# Mutating a minibinder against a Telluria group DUF4926 domain-containing protein

The target was a DUF4926 domain-containing protein from the Telluria group.

Target sequence: MQVNDQVQLKKVAEGDEESLGRAGLVVKVVGRDDDPEQVCTVDLDETPTHHSGQVEVLTTDLTFLGR

Starting binder sequence: MSERERRENEEKVREIKKRIIVLIAEAEEAEEELPREEFVEKLEELIEKAIESVEEVEKIVEEYPSEELFEAFLIRAQKFNEFVEEELKRLEGS

Here is the predicted structure of the unmutated complex.
Amino acid sequence: MQVNDQVQLKKVAEGDEESLGRAGLVVKVVGRDDDPEQVCTVDLDETPTHHSGQVEVLTTDLTFLGR
Amino acid sequence: MSERERRENEEKVREIKKRIIVLIAEAEEAEEELPREEFVEKLEELIEKAIESVEEVEKIVEEYPSEELFEAFLIRAQKFNEFVEEELKRLEGS
């Protein structure tokens, strides 16, 4: 995962199921490039029901959409 | 036993894995940016945080023993330990 990747949440914490499927842009990646589990900060897109905002998730919580 | 409790413990371990990943990254950044003496102080601080993280996982495993959960965490703890040993060797060699 790289900064500026387009991604979508495929896994969310219990109680945050409304965020499932929200998409956004990766703005920070912490971890080695070859590590399957990096910590990503994603700037989630604003929607009619949700404000834009940043979340910290594992790479395994994300679906890659493109760059 | 409980599916809910299993999921809650898995989420706790995932949060601790994130902490370990971040601690390693902080140590790497400090090595690049700080003088040797300040880096050693920072590294000691990060080691203490990692020990607290290991203790937290140990409490979770004691309460709900899970081979998968423990093994997943051990991989991260081993990576941190290897990183620390490499850094200590570099400090001795320079």

All structures and outcomes described here were predicted by a model, and none was measured at the bench.

## Mutant 1: E8N and K18M

In the binder's first helix, E8 sat near the like-charged target E14, while K18 lay against target V39, V57 and L58 and hydrogen-bonded to the E56 backbone. With E8N and K18M, predicted binding improved, and this mutant became the running best.

N8 made no steady contact, and M18 packed against all four of the lysine's partners. Methionine probably suited this largely hydrophobic patch of strands, although relief of the repulsion at position 8 could also have contributed.

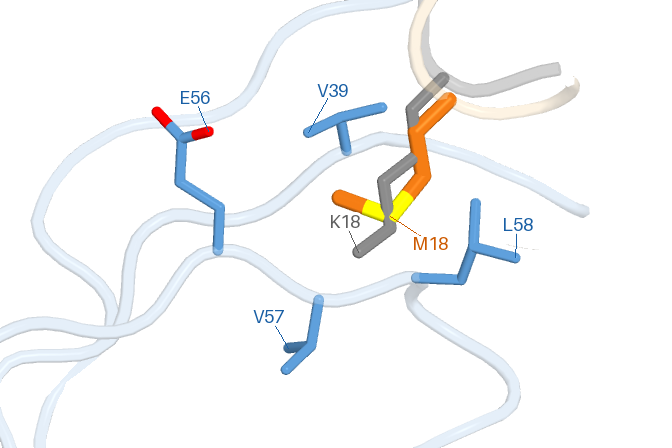
K18M beside target V39, E56, V57 and L58, with the old side chain in gray, the new one in orange and target residues in blue. Throughout, dashed lines are the polar contacts of just the one model drawn; the text follows the consensus of the predictions, so the two can differ.

## Mutant 2: E11D, A77K and E86D

Binder E11 rested on target A13; in the third helix, A77 had no stable partner and E86 grazed target R32. Predicted affinity increased with E11D, A77K and E86D, and all three were carried forward.

D11 kept the A13 contact and added a hydrogen bond to the target E14 backbone, despite their like charges. Neither K77 nor D86 engaged the target, making the shorter acid at position 11 a plausible, though unisolated, cause.

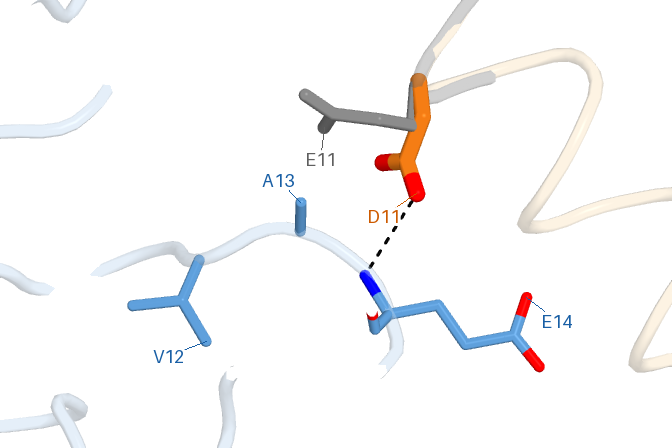
E11D next to target V12, A13 and E14.

## Mutant 3: A25S and R76V

A25S changed a binder residue that brushed target V30, and R76V removed an arginine that bridged target D35 and E37. By the model, this mutant was less likely to bind than the running best.

S25 remained marginal, while V76 lost contact altogether. Binder K79 picked up a salt bridge to target D35, but apparently could not replace the arginine's hold on this acidic loop.

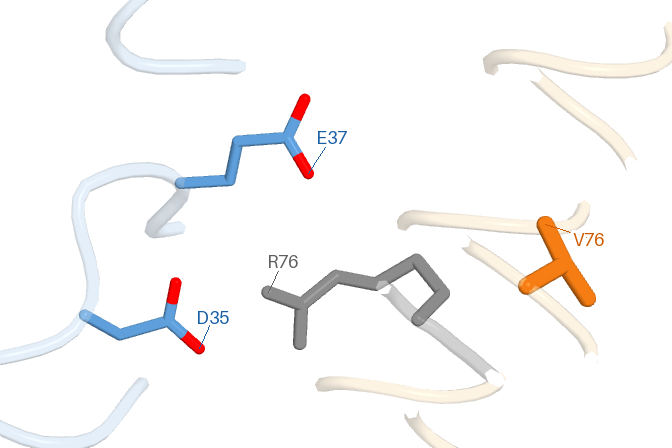
R76V with target D35 and E37.

## Mutant 4: K17M, M18A and R76A

Binder K17 paired with target E37, M18 covered target V39, V57 and L58, and R76 bridged target D35 and E37. Together, K17M, M18A and R76A were predicted to be strongly deleterious.

The binder could no longer be placed on the target with confidence. Removing both positive charges while shrinking the hydrophobic contact probably left too little to hold it in position.

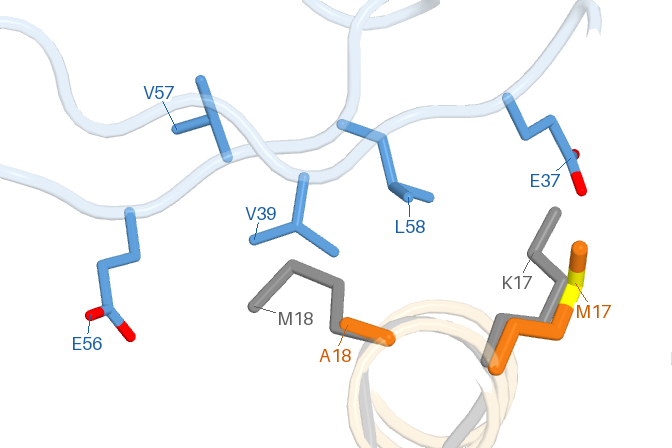
M18A and K17M, with the mutant laid onto the earlier design's pose, near target E37, V39, E56, V57 and L58.

## Mutant 5: N8R, K12R and E28D

Along the binder's first helix, N8 skimmed target E14, K12 had no steady contact, and E28 formed a salt bridge with target R32. The combination of N8R, K12R and E28D was predicted to be beneficial and became the running best.

D28 preserved the bridge, and neither new arginine found a firm partner. Elsewhere, binder I24 gained packing against target R32, and binder K79 hydrogen-bonded to the target D34 backbone. Other contacts disappeared, so the gain may have reflected a small reseating of the binder.

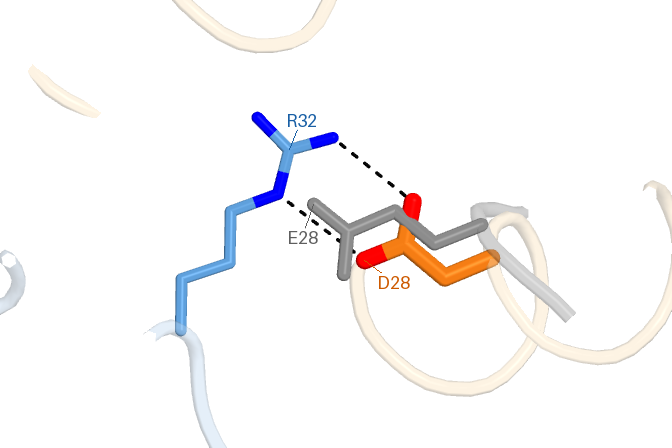
E28D beside target R32.

## Mutant 6: D11E, R76K and R90P

Binder D11 contacted target A13 and the E14 backbone, R76 bridged target D35 and E37, and R90 lay near the like-charged target R32. Predicted affinity decreased sharply with D11E, R76K and R90P.

E11 kept the hydrogen bond but left A13, K76 reached only D35, and P90 made no contact. Lysine probably could not span both acids as the broader guanidinium group had, and proline may have disturbed the end of the third helix.

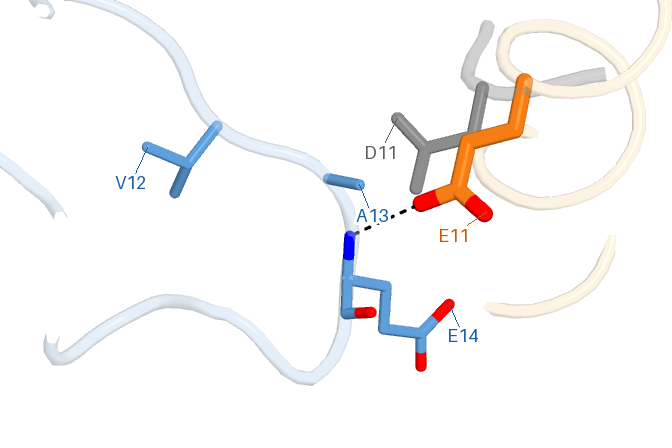
D11E alongside target V12, A13 and E14.

## Mutant 7: I75R and K79R

In the binder's third helix, I75 packed against target P36, while K79 engaged both the backbone and charge of target D34 and leaned on D35. Introducing I75R and K79R reduced predicted binding.

R75 had no steady partner. R79 formed salt bridges with D34 and D35 but lacked the backbone hydrogen bond. The added charge pairing may not have made up for that bond and the lost proline contact.

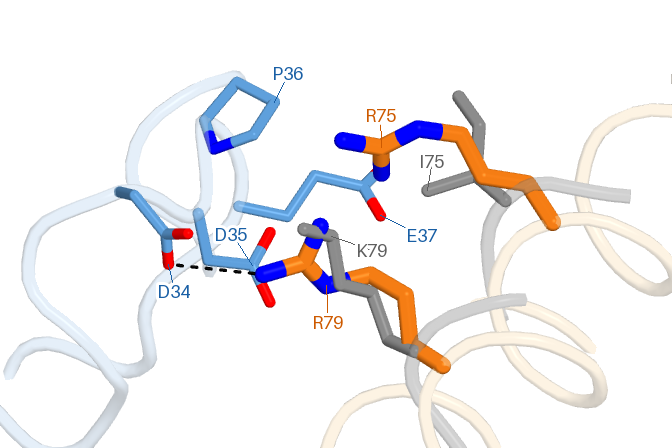
K79R and I75R with target D34, D35, P36 and E37.

## Mutant 8: V54I, K79R and E82K

Here K79R again replaced the lysine on target D34 and D35, joined by V54I, off the interface in the binder's second helix, and E82K, which reversed a negative charge near target D34. Predicted binding was essentially unchanged, and the running best stayed.

R79 packed and paired with both aspartates, whereas I54 and K82 made no stable contact. Any benefit may have been offset by binder D86 and E87 losing their bridges to target R32.

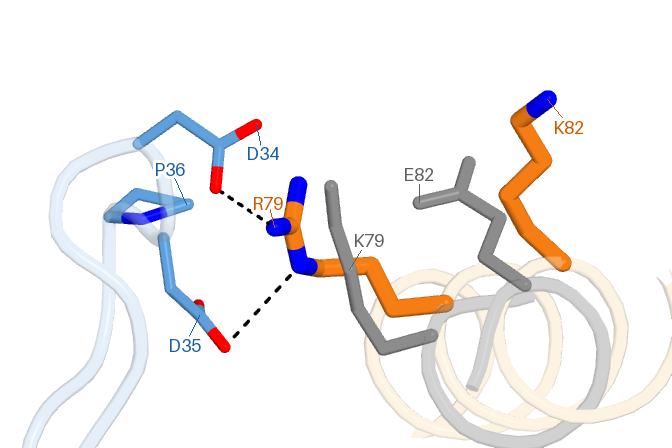
K79R and E82K near target D34, D35 and P36.

## Mutant 9: E68K, R76Y and K79F

Binder E68 only grazed target K11, whereas R76 and K79 between them held target D34, D35 and E37. With E68K, R76Y and K79F, the design was far less likely to bind, by the model.

K68 made no contact, Y76 scarcely reached E37, and F79 settled on target P36. Aromatic packing seemed a poor substitute for charge pairing with so acidic a loop.

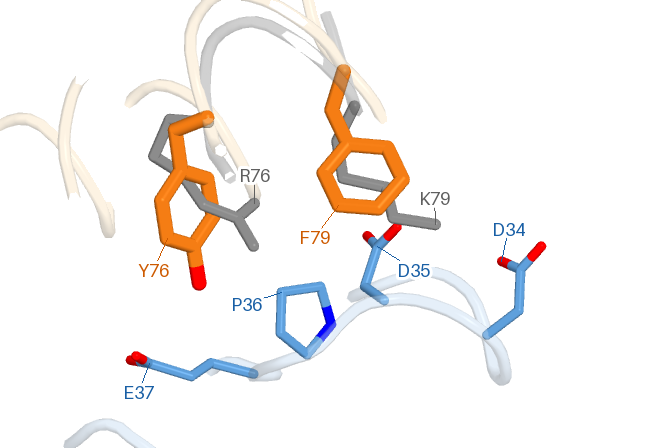
K79F and R76Y beside target D34, D35, P36 and E37.

## Mutant 10: E82G and F83W

E82G removed the binder acid near target D34, and F83W enlarged a ring that lay against target R32. The pair was predicted to be deleterious.

G82 had no partner, and W83 made only glancing contact with R32. The indole may have fitted poorly, and glycine may have loosened the helix enough to outweigh any relief of repulsion.

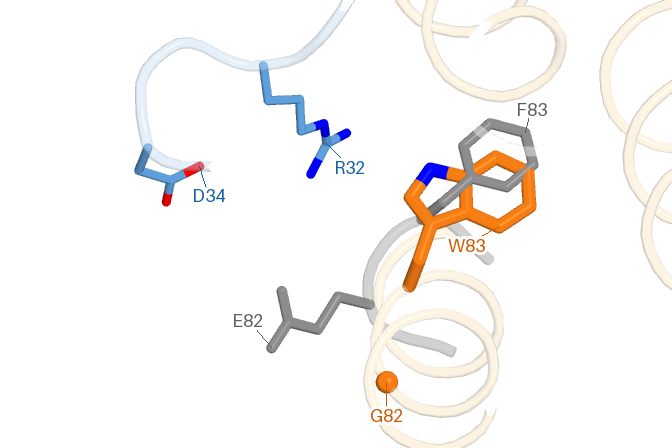
E82G and F83W with target R32 and D34.

## Mutant 11: R8K, F83M and E87I

Binder R8 brushed target E14, while F83 and E87 met target R32 through packing and a salt bridge, respectively. Predicted affinity decreased after R8K, F83M and E87I.

M83 still lay against R32, but K8 and I87 had no steady contacts. Losing the ring or the bridge could have mattered, as could the loss of a hydrogen bond from binder R7 to the target V12 backbone.

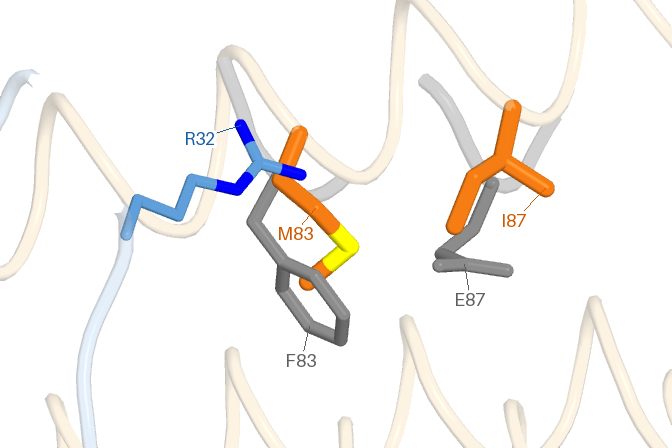
F83M and E87I around target R32.

## Mutant 12: R7Q, D86E and E87F

Binder R7 hydrogen-bonded to the target V12 backbone and packed against target E14; binder D86 and E87 both paired with target R32. R7Q, D86E and E87F were together predicted to be about neutral and were not kept.

Q7 and F87 made only faint contacts, while E86 retained its bridge. The R7 contacts and the E87 bridge therefore looked dispensable, at least in this combination.

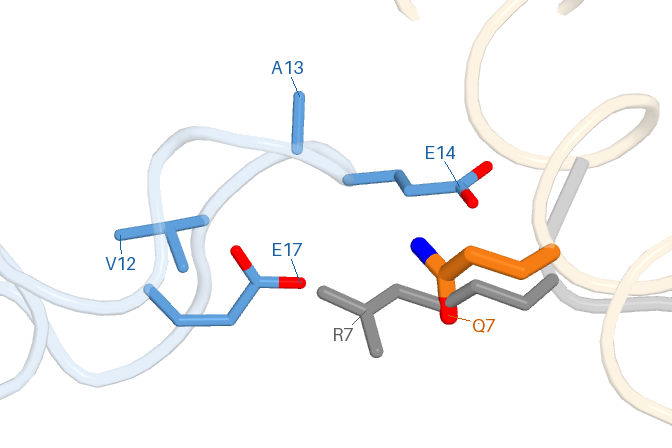
R7Q near target V12, A13, E14 and E17.

## Mutant 13: M18K and I21A

M18K restored the original lysine over target V39, E56, V57 and L58, and I21A trimmed a binder side chain that rested on target E37 and V39. Predicted binding was greatly reduced.

K18 recovered its original packing and backbone hydrogen bond, but A21 hardly reached target V30 and V39. Adding a charge while removing neighboring hydrophobic bulk probably left this patch poorly covered.

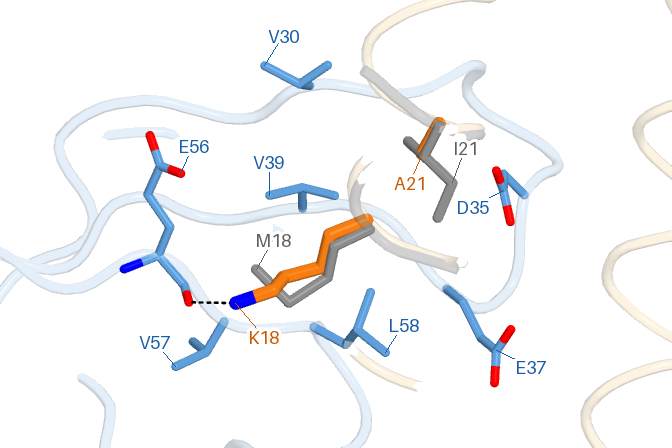
M18K and I21A with target V30, E37, V39, E56, V57 and L58.

## Mutant 14: R4D, D11E and R76T

Binder R4 lightly touched target E14, D11 held target A13 and the E14 backbone, and R76 paired with target D35 and E37. R4D, D11E and R76T brought a large decrease in predicted affinity.

D4 and T76 made no stable contact, and E11 kept only the A13 packing. Binder K79 also lost its hydrogen bond to target D34. Weakening the hold on both target loops at once likely explained the size of the drop.

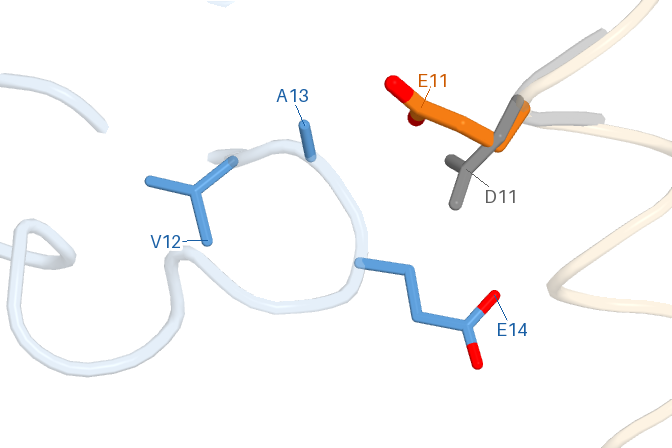
D11E beside target V12, A13 and E14.

## Mutant 15: K17L, I75F and R90E

Binder K17 formed a salt bridge with target E37, I75 touched target P36, and R90 sat near target R32. The model rated the K17L, I75F and R90E mutant less likely to bind.

F75 packed against both P36 and E37, but L17 lost contact and E90 formed no bridge to R32. Giving up the lysine's charge pair was a plausible cost that the larger ring did not recover.

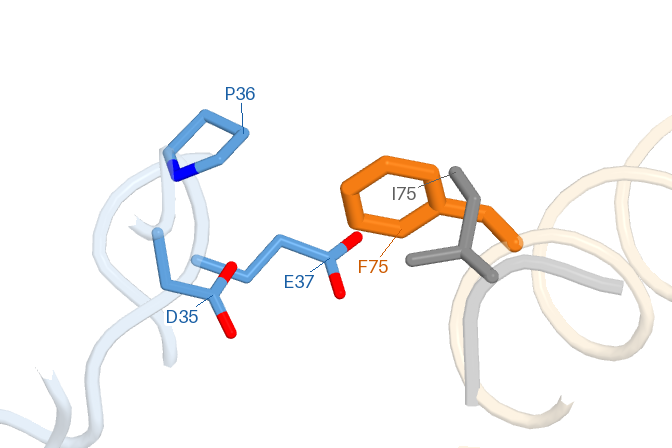
I75F next to target D35, P36 and E37.

## Mutant 16: A50L and I75R

A50, in the binder's second helix, had no steady target contact, and I75 lay against target P36. With A50L and I75R, predicted binding improved, giving a new running best.

L50 stayed off the interface, and this time R75 packed against P36. The contacts did not explain the gain. Leucine might have firmed up the helical bundle, or arginine might have complemented the loop's negative charge with binder K79 still in place.

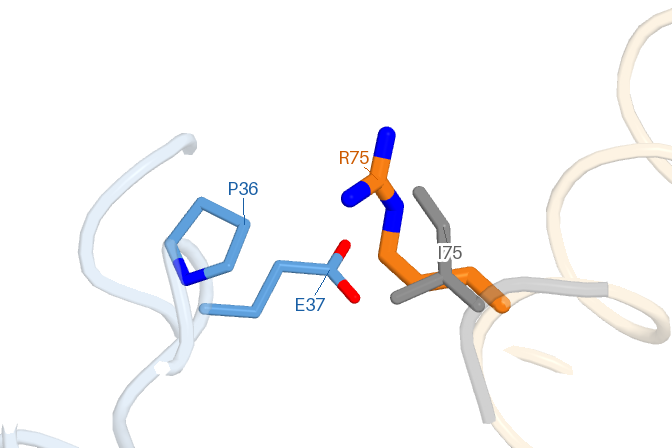
I75R with target P36 and E37.

## Mutant 17: I51K and E82K

Binder I51, also in the second helix, had no target partner, while E82 sat near target D34. Against the new running best, I51K and E82K were predicted to be highly deleterious.

Neither lysine engaged the target. Binder K79 lost its hydrogen bond to target D34, and binder D86 its bridge to target R32. Since E82K had appeared in a neutral mutant, disruption of the binder's own packing by K51 seemed the likelier cause.

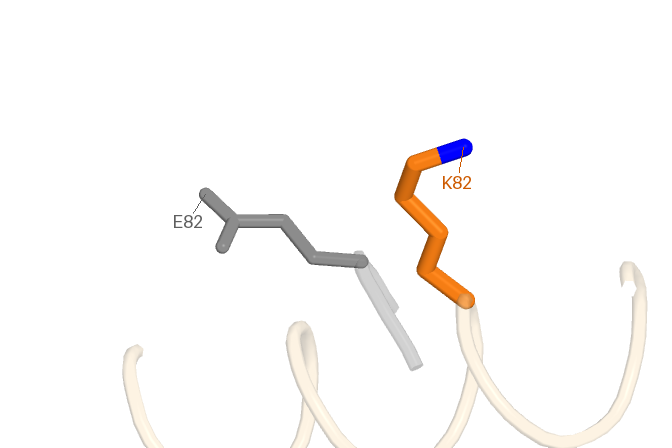
E82K, with no target residue close enough to be drawn.

## Mutant 18: E55K and F73M

E55K and F73M changed residues in the binder's second and third helices, neither in steady contact with the target. Predicted binding remained about the same, so the mutations were not retained.

K55 and M73 likewise stayed clear of the target, and the fold apparently tolerated the pair.

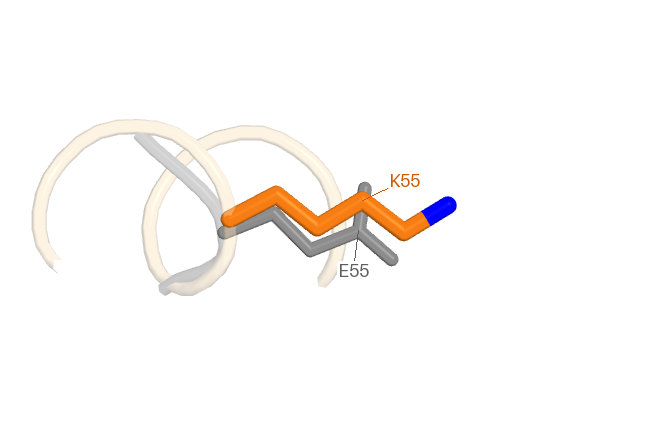
E55K, with no target residue near enough to show.

## The final design and what the predictions favored

Mutant 16 was the overall best, carrying E8R (by way of N8), E11D, K12R, K18M, E28D, A50L, I75R, A77K and E86D. Its interface was confidently modelled, and predicted binding was greatly improved over the start.

Final binder sequence: MSERERRRNEDRVREIKMRIIVLIAEADEAEEELPREEFVEKLEELIEKLIESVEEVEKIVEEYPSEELFEAFLRRKQKFNEFVEDELKRLEGS

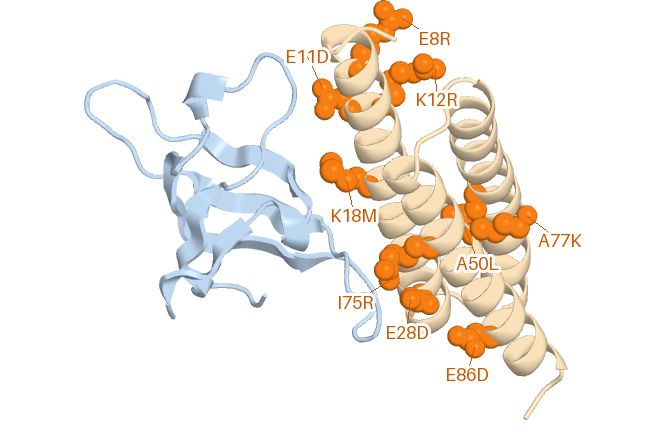
The final complex, with the target in pale blue, the binder in pale orange and side chains that differ from the start as orange spheres.

The predictions favored a hydrophobic center flanked by complementary charges. At the center, binder M18 covered target V39 and E56 through L58, with binder I21 and V22 also against V39.

The target's acidic loop, D34 through E37, called for positive side chains on the binder: arginine at 76 to span D35 and E37, lysine at 17 for E37, and lysine at 79 for the D34 backbone. Binder R75 lay against the loop's proline. Target R32 was best met by binder acids at 28 and 86, with packing from I24 and F83. At target A13 and E14, the favored designs placed a short aspartate at binder position 11, and in the final one binder R4 and R14 added salt bridges to target E14 and D61, respectively.

The clearest change to avoid was replacing binder R76, since every mutant lacking it had reduced predicted binding, even with lysine there. The predictions also disfavored stripping hydrophobic bulk from binder positions 18 and 21, neutralizing K17, replacing F83, charging position 51, or putting glycine or proline in the third helix. All these mutations came in combinations, so their individual costs remained inferences.